Researcher: The target is a nuclear transport factor 2 family protein from Sphingomonas: MRGNMSHAGMFEQYMAAFNAGDADRYARFYAPQIRFRNGASTELVGPAAIVDYYRSFAGRMSRVIEVRAVAWGERAFAAALASRFTVLADKVPFGGGMLGAGDRVHLESMALYELDGAQFARIEATTLTRRIERREETSQ

The starting antibody Fv, numbered sequentially along its heavy (H:) and light (L:) chains, is: VH: EVQLVESGGDLVKPGGSLKLSCAASRFTFDTYAMSWVRQTPDKRLEWVATIYQDESFTYYPDSVKGRFTISRDNAKNTLYLQMSSLRSEDTAMYYCARQRQMVMDYWGQGTSVTVSS VL: DVVMTQTPLSLPVSLGDQASISCRSSQSYVDEMGFSMLHWYLQKPGQSPKVLMYKVNERASGVSDRFSGSGSGTDFTLKISRVEAEDLGVYFCSQAYNGRTTFGAGTKLELK

The predicted pose of the binder on its target:
């Protein structure tokens, strides 16, 4: 209970910084040896590697995460997340095709956040669904 | 430009041991995962080991697990591969590689290991 | 383990030809965004391997636009629009998963 109240404020601040693309702020929530894993193909260690990963998409996509639900624990919590990406450039390579400016990608995912004090020691996530919405669909 | 220089390759007998070193420079070594990859005489590439920045995360294929140990000294910018119980099939050129986002983006020139009676 | 199958293993060409190299993986891996984590390396004669292509079709720095990549899921292709002498060597595809990396057996691009 006490950890849940403290962690909720931390998670809210982390998500606000992440949604703002403010790496100087959101990276402060990472422990120095944080282990980040998203599915089988993405595994990164340390704040610098995580920031580098997300910056590699800068200029091509913007992202907003909505927290749908959280299951709080004492030293860890799980969140159900809905992410919306807006594509900013034409001819963006994507698995299975190309994206263009104004296209959107919608993700539903689950993520586990393990804590070491006031920092994330581990983030492990998996995508449940992924859907592409073409610009023409968005305008209608 | 990233520089990786391997050393310690030698001719050894089956069952022997050998320790390879890789001197890294011109990048911030302790912020990158590092790997060893070998190229066998038939020119196939086989990943051998990966170590993450904090040394607590290591990965090996079954072919070398229990026989090889990857390690690093972040203060000396050096990567190591301790090989033991060497077999003839371990004969290869051993490359040190830097990982960025799960890609081996820089490779050294390699050091040659031959395991022969 | 993931198996990476490259075809052909040897690709004889004349300079100026178009070349096409196939890579098939036994399992599909994507990053969070949905980008396929399939990479290409080129090893020129007497050199160590060098990264050529990231995530299917993102050319590494200094790589000619004569190189293009395509594919999705488990089937991927590297194309060279006009082969030059500097393109000769062995091409490897690779995929990373669960902290591991698997390489294809290589495709040797060589003159007829």
């Amino acid at each position: 209970m006490r950890g849940n109240m403290s962690h909720a404020g931390m998670f809210e601040q982390y998500m606000a910084a992440f949604n703002a693309g403010d790496a100087d702020r959101y990276a402060r929530f990472y422990a120095p040896q944080i282990r980040f894993r998203n599915g089988a193909s993405t595994e990164l260690v340390g704040p610098a590697a995580i920031v580098d990963y997300y910056r590699s998409f800068a200029g091509r996509m913007s992202r907003v995460i909505e927290v749908r639900a959280v299951a709080w624990g004492e030293r860890a919590f799980a969140a159900a997340l809905a992410s919306r990406f807006t594509v900013l450039a034409d001819k963006v390579p994507f698995g299975g095709g190309m994206l263009g400016a104004g296209d959107r990608v919608h993700l539903e995912s689950m993520a586990l956040y393990e804590l070491d004090g006031a920092q994330f020691a581990r983030i492990e996530a998996t995508t449940l669904t992924r859907r592409i919405e073409r610009r023409e669909e968005t305008s209608q | 430009e990233v520089q990786l220089v391997e050393s310690g390759g030698d001719l050894v007998k089956p069952g022997g041991s050998l320790k390879l070193s890789c001197a890294a420079s011109r990048f911030t070594f302790d912020t990158y995962a590092m790997s060893w990859v070998r190229q066998t005489p038939d020119k196939r590439l086989e990943w051998v080991a990966t170590i993450y920045q904090d040394e607590s995360f290591t990965y090996y294929p079954d072919s070398v697990k229990g026989r090889f140990t990857i390690s690093r000294d972040n203060a000396k910018n050096t990567l190591y591969l301790q090989m033991s119980s060497l077999r003839s099939e371990d004969t290869a050129m051993y490359y040190c590689a830097r990982q960025r986002q799960m890609v081996m983006d820089y490779w050294g020139q390699g050091t040659s290991v031959t395991v022969s009676s | 383990d993931v198996v990476m199958t490259q075809t052909p293993l040897s690709l004889p060409v004349s300079l100026g030809d178009q070349a096409s190299i196939s890579c098939r993986s036994s399992q599909s891996y994507v990053d969070e965004m949905g980008f396929s984590m399939l990479h290409w390396y080129l090893q020129k004669p007497g050199q160590s391997p060098k990264v050529l292509m990231y995530k299917v079709n993102e050319r590494a720095s200094g790589v000619s636009d004569r190189f293009s990549g395509s594919g999705s899921g488990t089937d991927f292709t590297l194309k060279i629009s006009r082969v030059e002498a500097e393109d000769l060597g062995v091409y490897f595809c690779s995929q990373a998963y669960n902290g591991r990396t698997t390489f294809g057996a290589g495709t040797k691009l060589e003159l007829k």

Modeller: All structures and binding outcomes here are computed predictions, not measurements.

Researcher: What does H:p.Phe57Asn/L:p.Met33Phe/L:p.Phe35Leu do in CDR-H2 and CDR-L1?

Modeller: The variant is expected to be a far stronger binder and becomes the reference, the design that trials build on. L:Phe33 keeps methionine's packing against target Phe57 and Phe85 and adds target Tyr53 and Phe94, so a ring plausibly suits this aromatic patch. L:Leu35 touches fewer residues than phenylalanine, while H:Asn57 trades contact with target Val45 for a hydrogen bond to target Glu43. This trial alone cannot divide the credit.

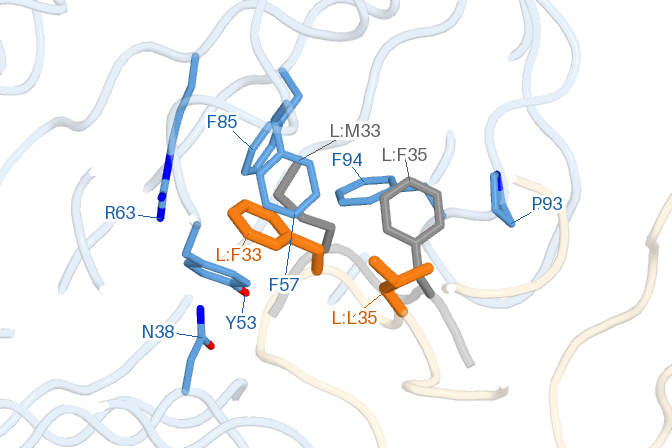
L:p.Met33Phe/L:p.Phe35Leu, with old side chains gray, new ones orange and target residues, including Tyr53, Phe57, Phe85 and Phe94, blue. These views use one predicted model apiece and draw its polar contacts as dashes; the discussion ignores those that don't recur across predictions.

Researcher: What about reverting one of those, with L:p.Leu35Phe?

Modeller: A far weaker binder is expected, so leucine stays. The ring still meets target Phe57 but exchanges target Pro93 for Phe94, and several heavy-chain contacts disappear. Leucine therefore matters in this design, perhaps because extra bulk shifts how the Fv sits.

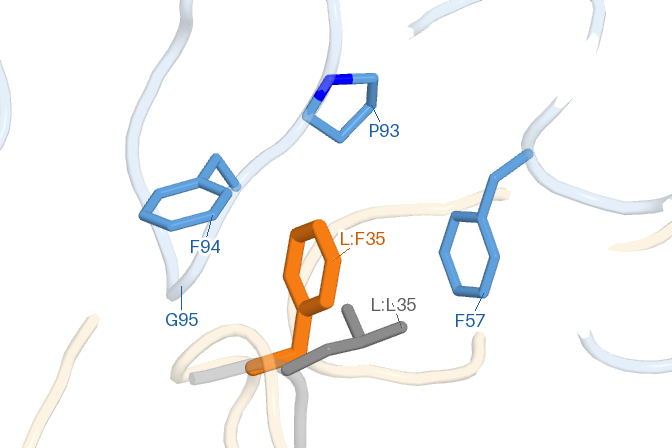
L:p.Leu35Phe beside target Phe57, Pro93 and Phe94.

Researcher: And H:p.Gln53Val/L:p.Leu35Tyr?

Modeller: This pair is expected to bind far more weakly. Replacing H:Gln53 in CDR-H2 removes an amide that hydrogen-bonds to the backbone of target Val45, and tyrosine puts a large ring where L:Leu35 meets target Phe57 and Pro93. The variant cannot be placed reliably, so its contacts are unknown.

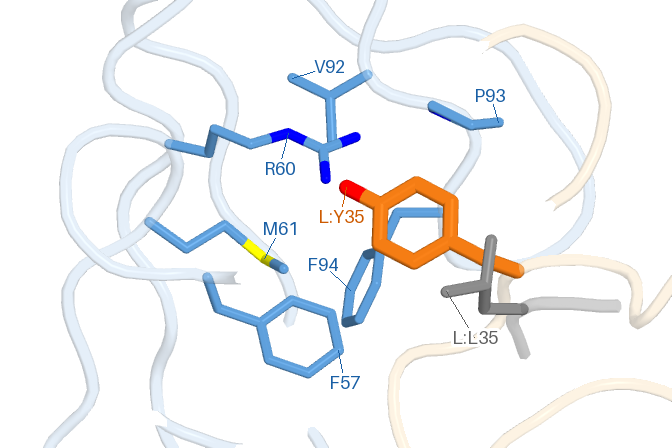
L:p.Leu35Tyr overlaid on the reference pose, near target Phe57, Pro93 and Phe94.

Researcher: How does a flexible side chain fare there, with L:p.Leu35Met?

Modeller: It too is expected to make a far weaker binder. Leucine's packing gives way to glancing contact with target Pro93 and Phe94, and both chains lose contacts elsewhere. Being hydrophobic seems insufficient, and leucine's shorter, branched shape may fit better.

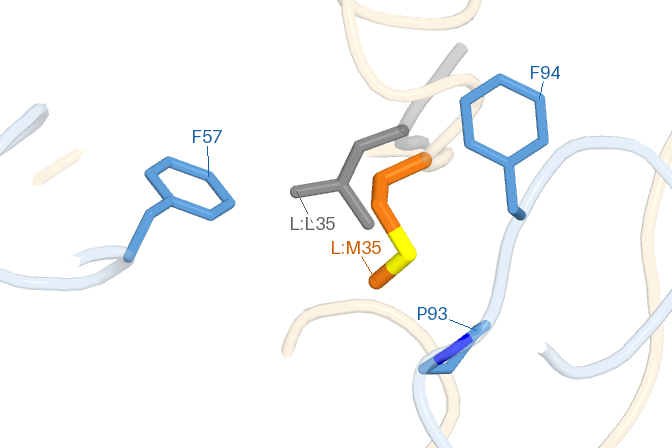
L:p.Leu35Met with target Phe57, Pro93 and Phe94.

Researcher: What comes of L:p.Glu58Phe/L:p.Asn98Arg, in CDR-L2 and CDR-L3?

Modeller: It is expected to be a stronger binder and becomes the reference. L:Phe58 gives up a salt bridge to target Arg60 and lies against that residue and target Pro93 instead. L:Arg98 loses asparagine's hydrogen bond to target Arg37 but stretches along target Arg37, Ala40, Ser41 and Glu43, bonding to the target backbone from Gly39 to Ser41. The added contacts may outweigh the cost of bringing two arginines close.

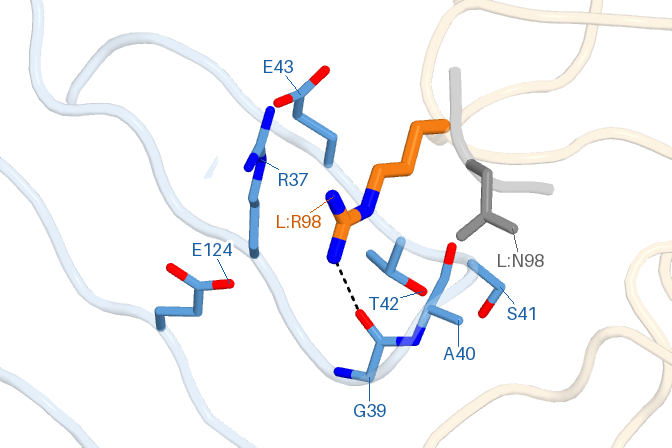
L:p.Asn98Arg among target Arg37, Gly39, Ala40, Ser41 and Glu43.

Researcher: What does L:p.Phe58Gln change?

Modeller: The expectation is a weaker binder, so phenylalanine remains. Glutamine still touches target Pro93 but no longer target Arg60, and L:Arg98 loses some contacts too. A flat ring probably covers the target arginine better than an amide can.

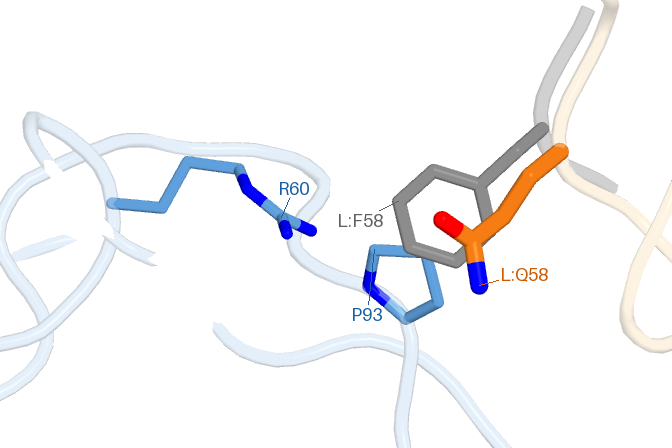
L:p.Phe58Gln next to target Arg60 and Pro93.

Researcher: And a small polar residue in CDR-L1, with L:p.Leu35Ser?

Modeller: Predicted binding is about the same, and the reference keeps leucine, which now rests against target Pro93 and Phe94. Serine replaces that packing with a hydrogen bond to the backbone of target Gly95, while neighbouring loop contacts rearrange. The position appears to tolerate a small side chain better than a long or bulky one.

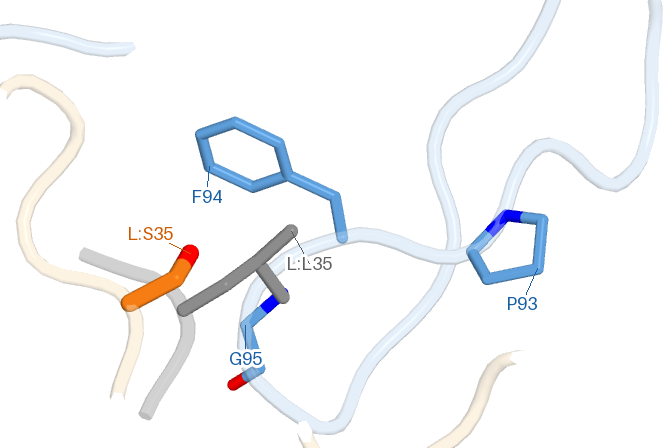
L:p.Leu35Ser beside target Pro93, Phe94 and Gly95.

Researcher: What happens with H:p.Thr31Val/H:p.Arg100Ser, in CDR-H1 and CDR-H3?

Modeller: That is expected to be a far weaker binder. In the reference, H:Thr31 touches target Ala48 and H:Arg100 forms a salt bridge with target Asp52. No dependable pose emerges for the variant. Losing the charge pair is a plausible cause, though the substitutions are not separated.

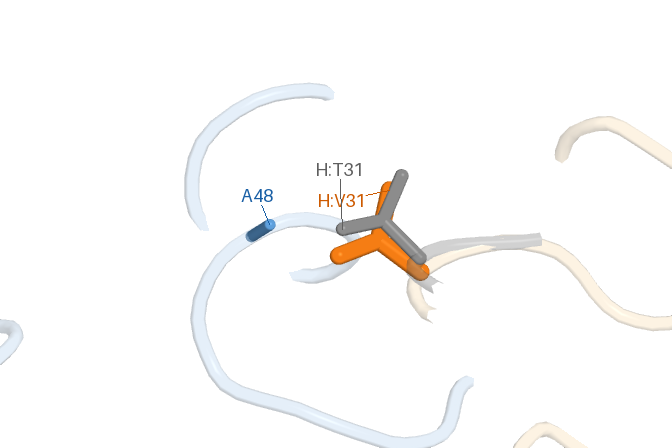
H:p.Thr31Val overlaid on the reference pose, by target Ala48.

Researcher: How about H:p.Asn57Asp/H:p.Arg100Gln/L:p.Val30Leu?

Modeller: Again a far weaker binder is expected, with its placement uncertain. In the reference, H:Asn57 hydrogen-bonds to target Arg35, and the backbone of L:Val30 to target Ser41. Neutral H:Gln100 cannot preserve the salt bridge to target Asp52, although the new acid or the larger leucine could also be responsible.

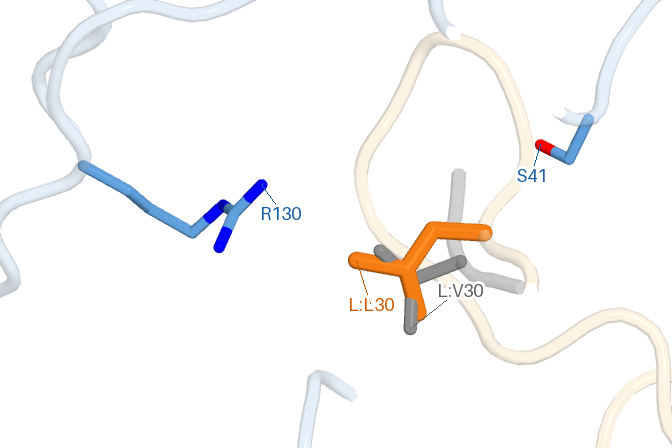
L:p.Val30Leu overlaid on the reference pose, near target Ser41 and Arg130.

Researcher: What is the effect of H:p.Thr31Asp/H:p.Tyr52Phe?

Modeller: Binding is expected to be essentially unchanged, so the reference stands. H:Asp31 still touches target Ala48. In CDR-H2, H:Phe52 loses the hydroxyl's bond to target Glu43 but keeps the ring against target Glu43 and Val45. A new salt bridge between H:Asp54 and target Arg35 may help compensate.

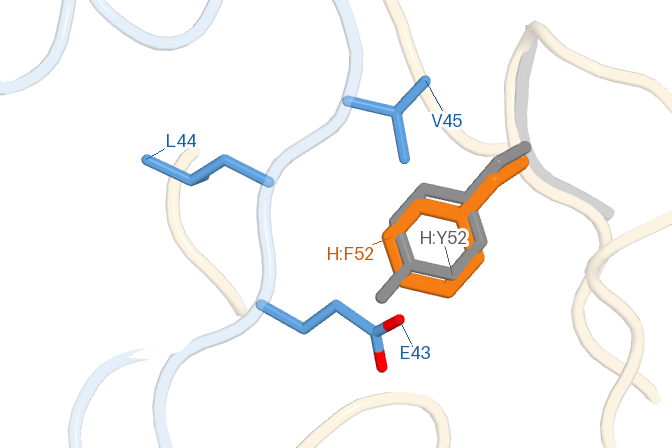
H:p.Tyr52Phe with target Glu43, Leu44 and Val45.

Researcher: And H:p.Arg100Gly/L:p.Gly34Ala?

Modeller: This variant is expected to be a far weaker binder, and its contacts cannot be assigned with confidence. Glycine removes the charge facing target Asp52, while alanine adds a methyl where L:Gly34 grazes target Gly95 and Arg130. These repeated losses point to H:Arg100, though each involves another substitution.

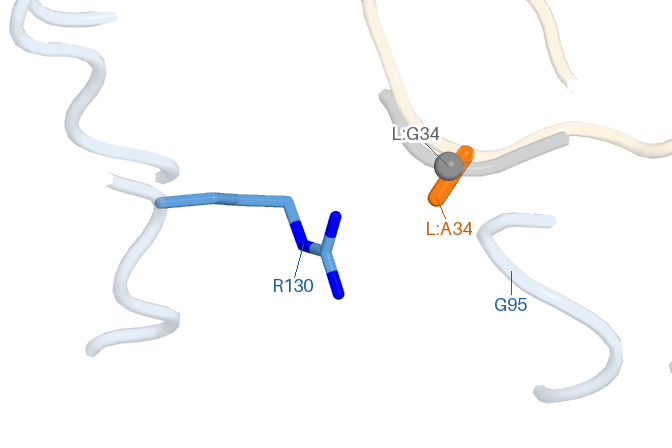
L:p.Gly34Ala near target Gly95 and Arg130.

Researcher: Where does H:p.Gln53Pro/L:p.Leu35Ile lead?

Modeller: To what is expected to be a weaker binder. Proline keeps contact with target Val45 but loses glutamine's hydrogen bond to its backbone. Isoleucine, which branches nearer the main chain, shifts from target Pro93 and Phe94 to target Phe94 and Gly95. Either change could account for the decline.

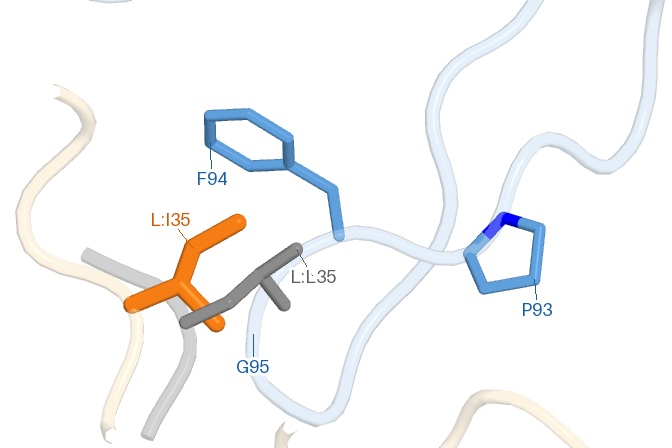
L:p.Leu35Ile beside target Pro93, Phe94 and Gly95.

Researcher: What about L:p.Glu32Asp, in CDR-L1?

Modeller: It is expected to give a far weaker binder. Aspartate retains the salt bridge to target Arg63 and the hydrogen bonds to target Asn38 and Tyr53. It loses glutamate's packing against target Leu107 and its backbone bond to target Arg130, and L:Phe33 loses a backbone bond to target Gly95. The shorter acid may pull the loop out of position to reach its partners.

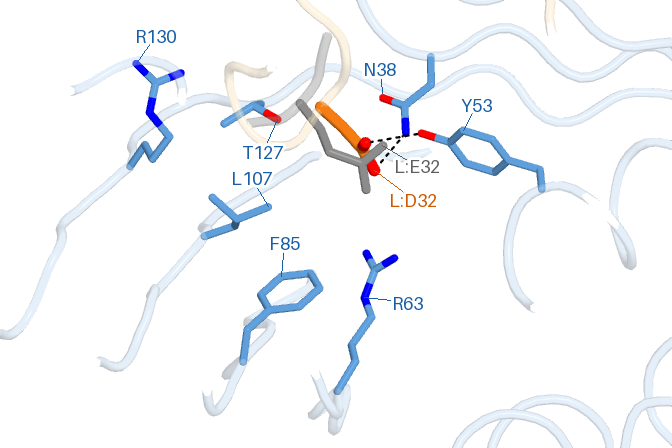
L:p.Glu32Asp among target Asn38, Tyr53, Arg63, Leu107 and Arg130.

Researcher: How does H:p.Asn57Ile compare?

Modeller: A comparable binder is expected, and asparagine stays. Isoleucine leans on target Arg35 where asparagine hydrogen-bonds to it, and H:Tyr59 picks up a bond to that arginine. Either kind of contact seems acceptable here.

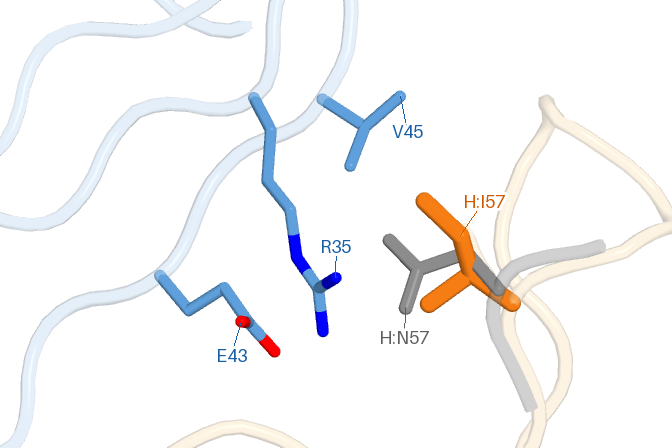
H:p.Asn57Ile with target Arg35, Glu43 and Val45.

Researcher: And H:p.Asp54Asn/H:p.Tyr59Lys, both in CDR-H2?

Modeller: The result is expected to be a far weaker binder. H:Asn54 adds a hydrogen bond to its neighbour, target Gln33, and H:Lys59 replaces tyrosine's hydrogen bond and packing at target Glu43 with a salt bridge. Those contacts look favourable and do not explain the drop. The missing ring, or hydrogen bonds lost elsewhere, may matter more.

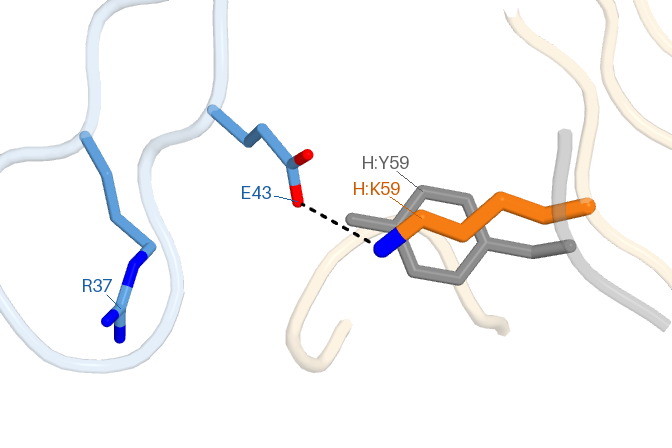
H:p.Tyr59Lys next to target Arg37 and Glu43.

Researcher: What does L:p.Asn57Phe do in CDR-L2?

Modeller: It is expected to make a stronger binder and is carried into the reference. Asparagine only brushes target Met98, whereas phenylalanine settles against both target Met98 and Pro93. The ring probably helps by covering more of this nonpolar surface.

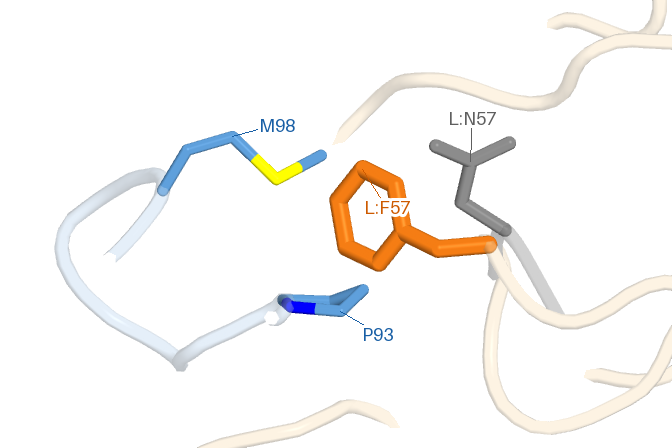
L:p.Asn57Phe beside target Pro93 and Met98.

Researcher: Which design is best overall?

Modeller: The one carrying H:p.Phe57Asn/L:p.Met33Phe/L:p.Phe35Leu/L:p.Asn57Phe/L:p.Glu58Phe/L:p.Asn98Arg. It is expected to be a far stronger binder than the starting Fv, and its interface is modelled with confidence. Its sequence is: VH: EVQLVESGGDLVKPGGSLKLSCAASRFTFDTYAMSWVRQTPDKRLEWVATIYQDESNTYYPDSVKGRFTISRDNAKNTLYLQMSSLRSEDTAMYYCARQRQMVMDYWGQGTSVTVSS VL: DVVMTQTPLSLPVSLGDQASISCRSSQSYVDEFGLSMLHWYLQKPGQSPKVLMYKVFFRASGVSDRFSGSGSGTDFTLKISRVEAEDLGVYFCSQAYRGRTTFGAGTKLELK

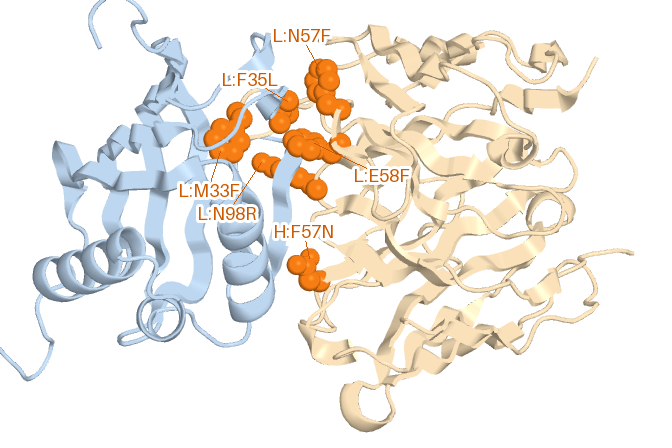
The whole final complex, with the target pale blue, the binder pale orange and side chains that differ from the start as orange spheres.

Researcher: What does this target want from a binder?

Modeller: The predictions favour aromatic rings over its nonpolar surfaces: L:Phe57 and L:Phe58 around target Pro93, and L:Phe33 among target Phe57, Phe85 and Phe94. They also favour long charged side chains: L:Glu32 reaching target Arg63, H:Arg100 pairing with target Asp52, and L:Arg98 following the target backbone from Gly39 to Ser41. In CDR-H2, they favour keeping H:Gln53 at target Val45 and H:Tyr59 at target Glu43. Of these, only L:Glu32, L:Phe57 and L:Phe58 have support from single substitutions.

L:35 does best with leucine or serine, H:57 accepts asparagine or isoleucine, and the hydroxyl of H:Tyr52 appears dispensable. The predictions argue against long or aromatic side chains at L:35, against shortening the acid at L:32 and, less directly, against removing the positive charge at H:100.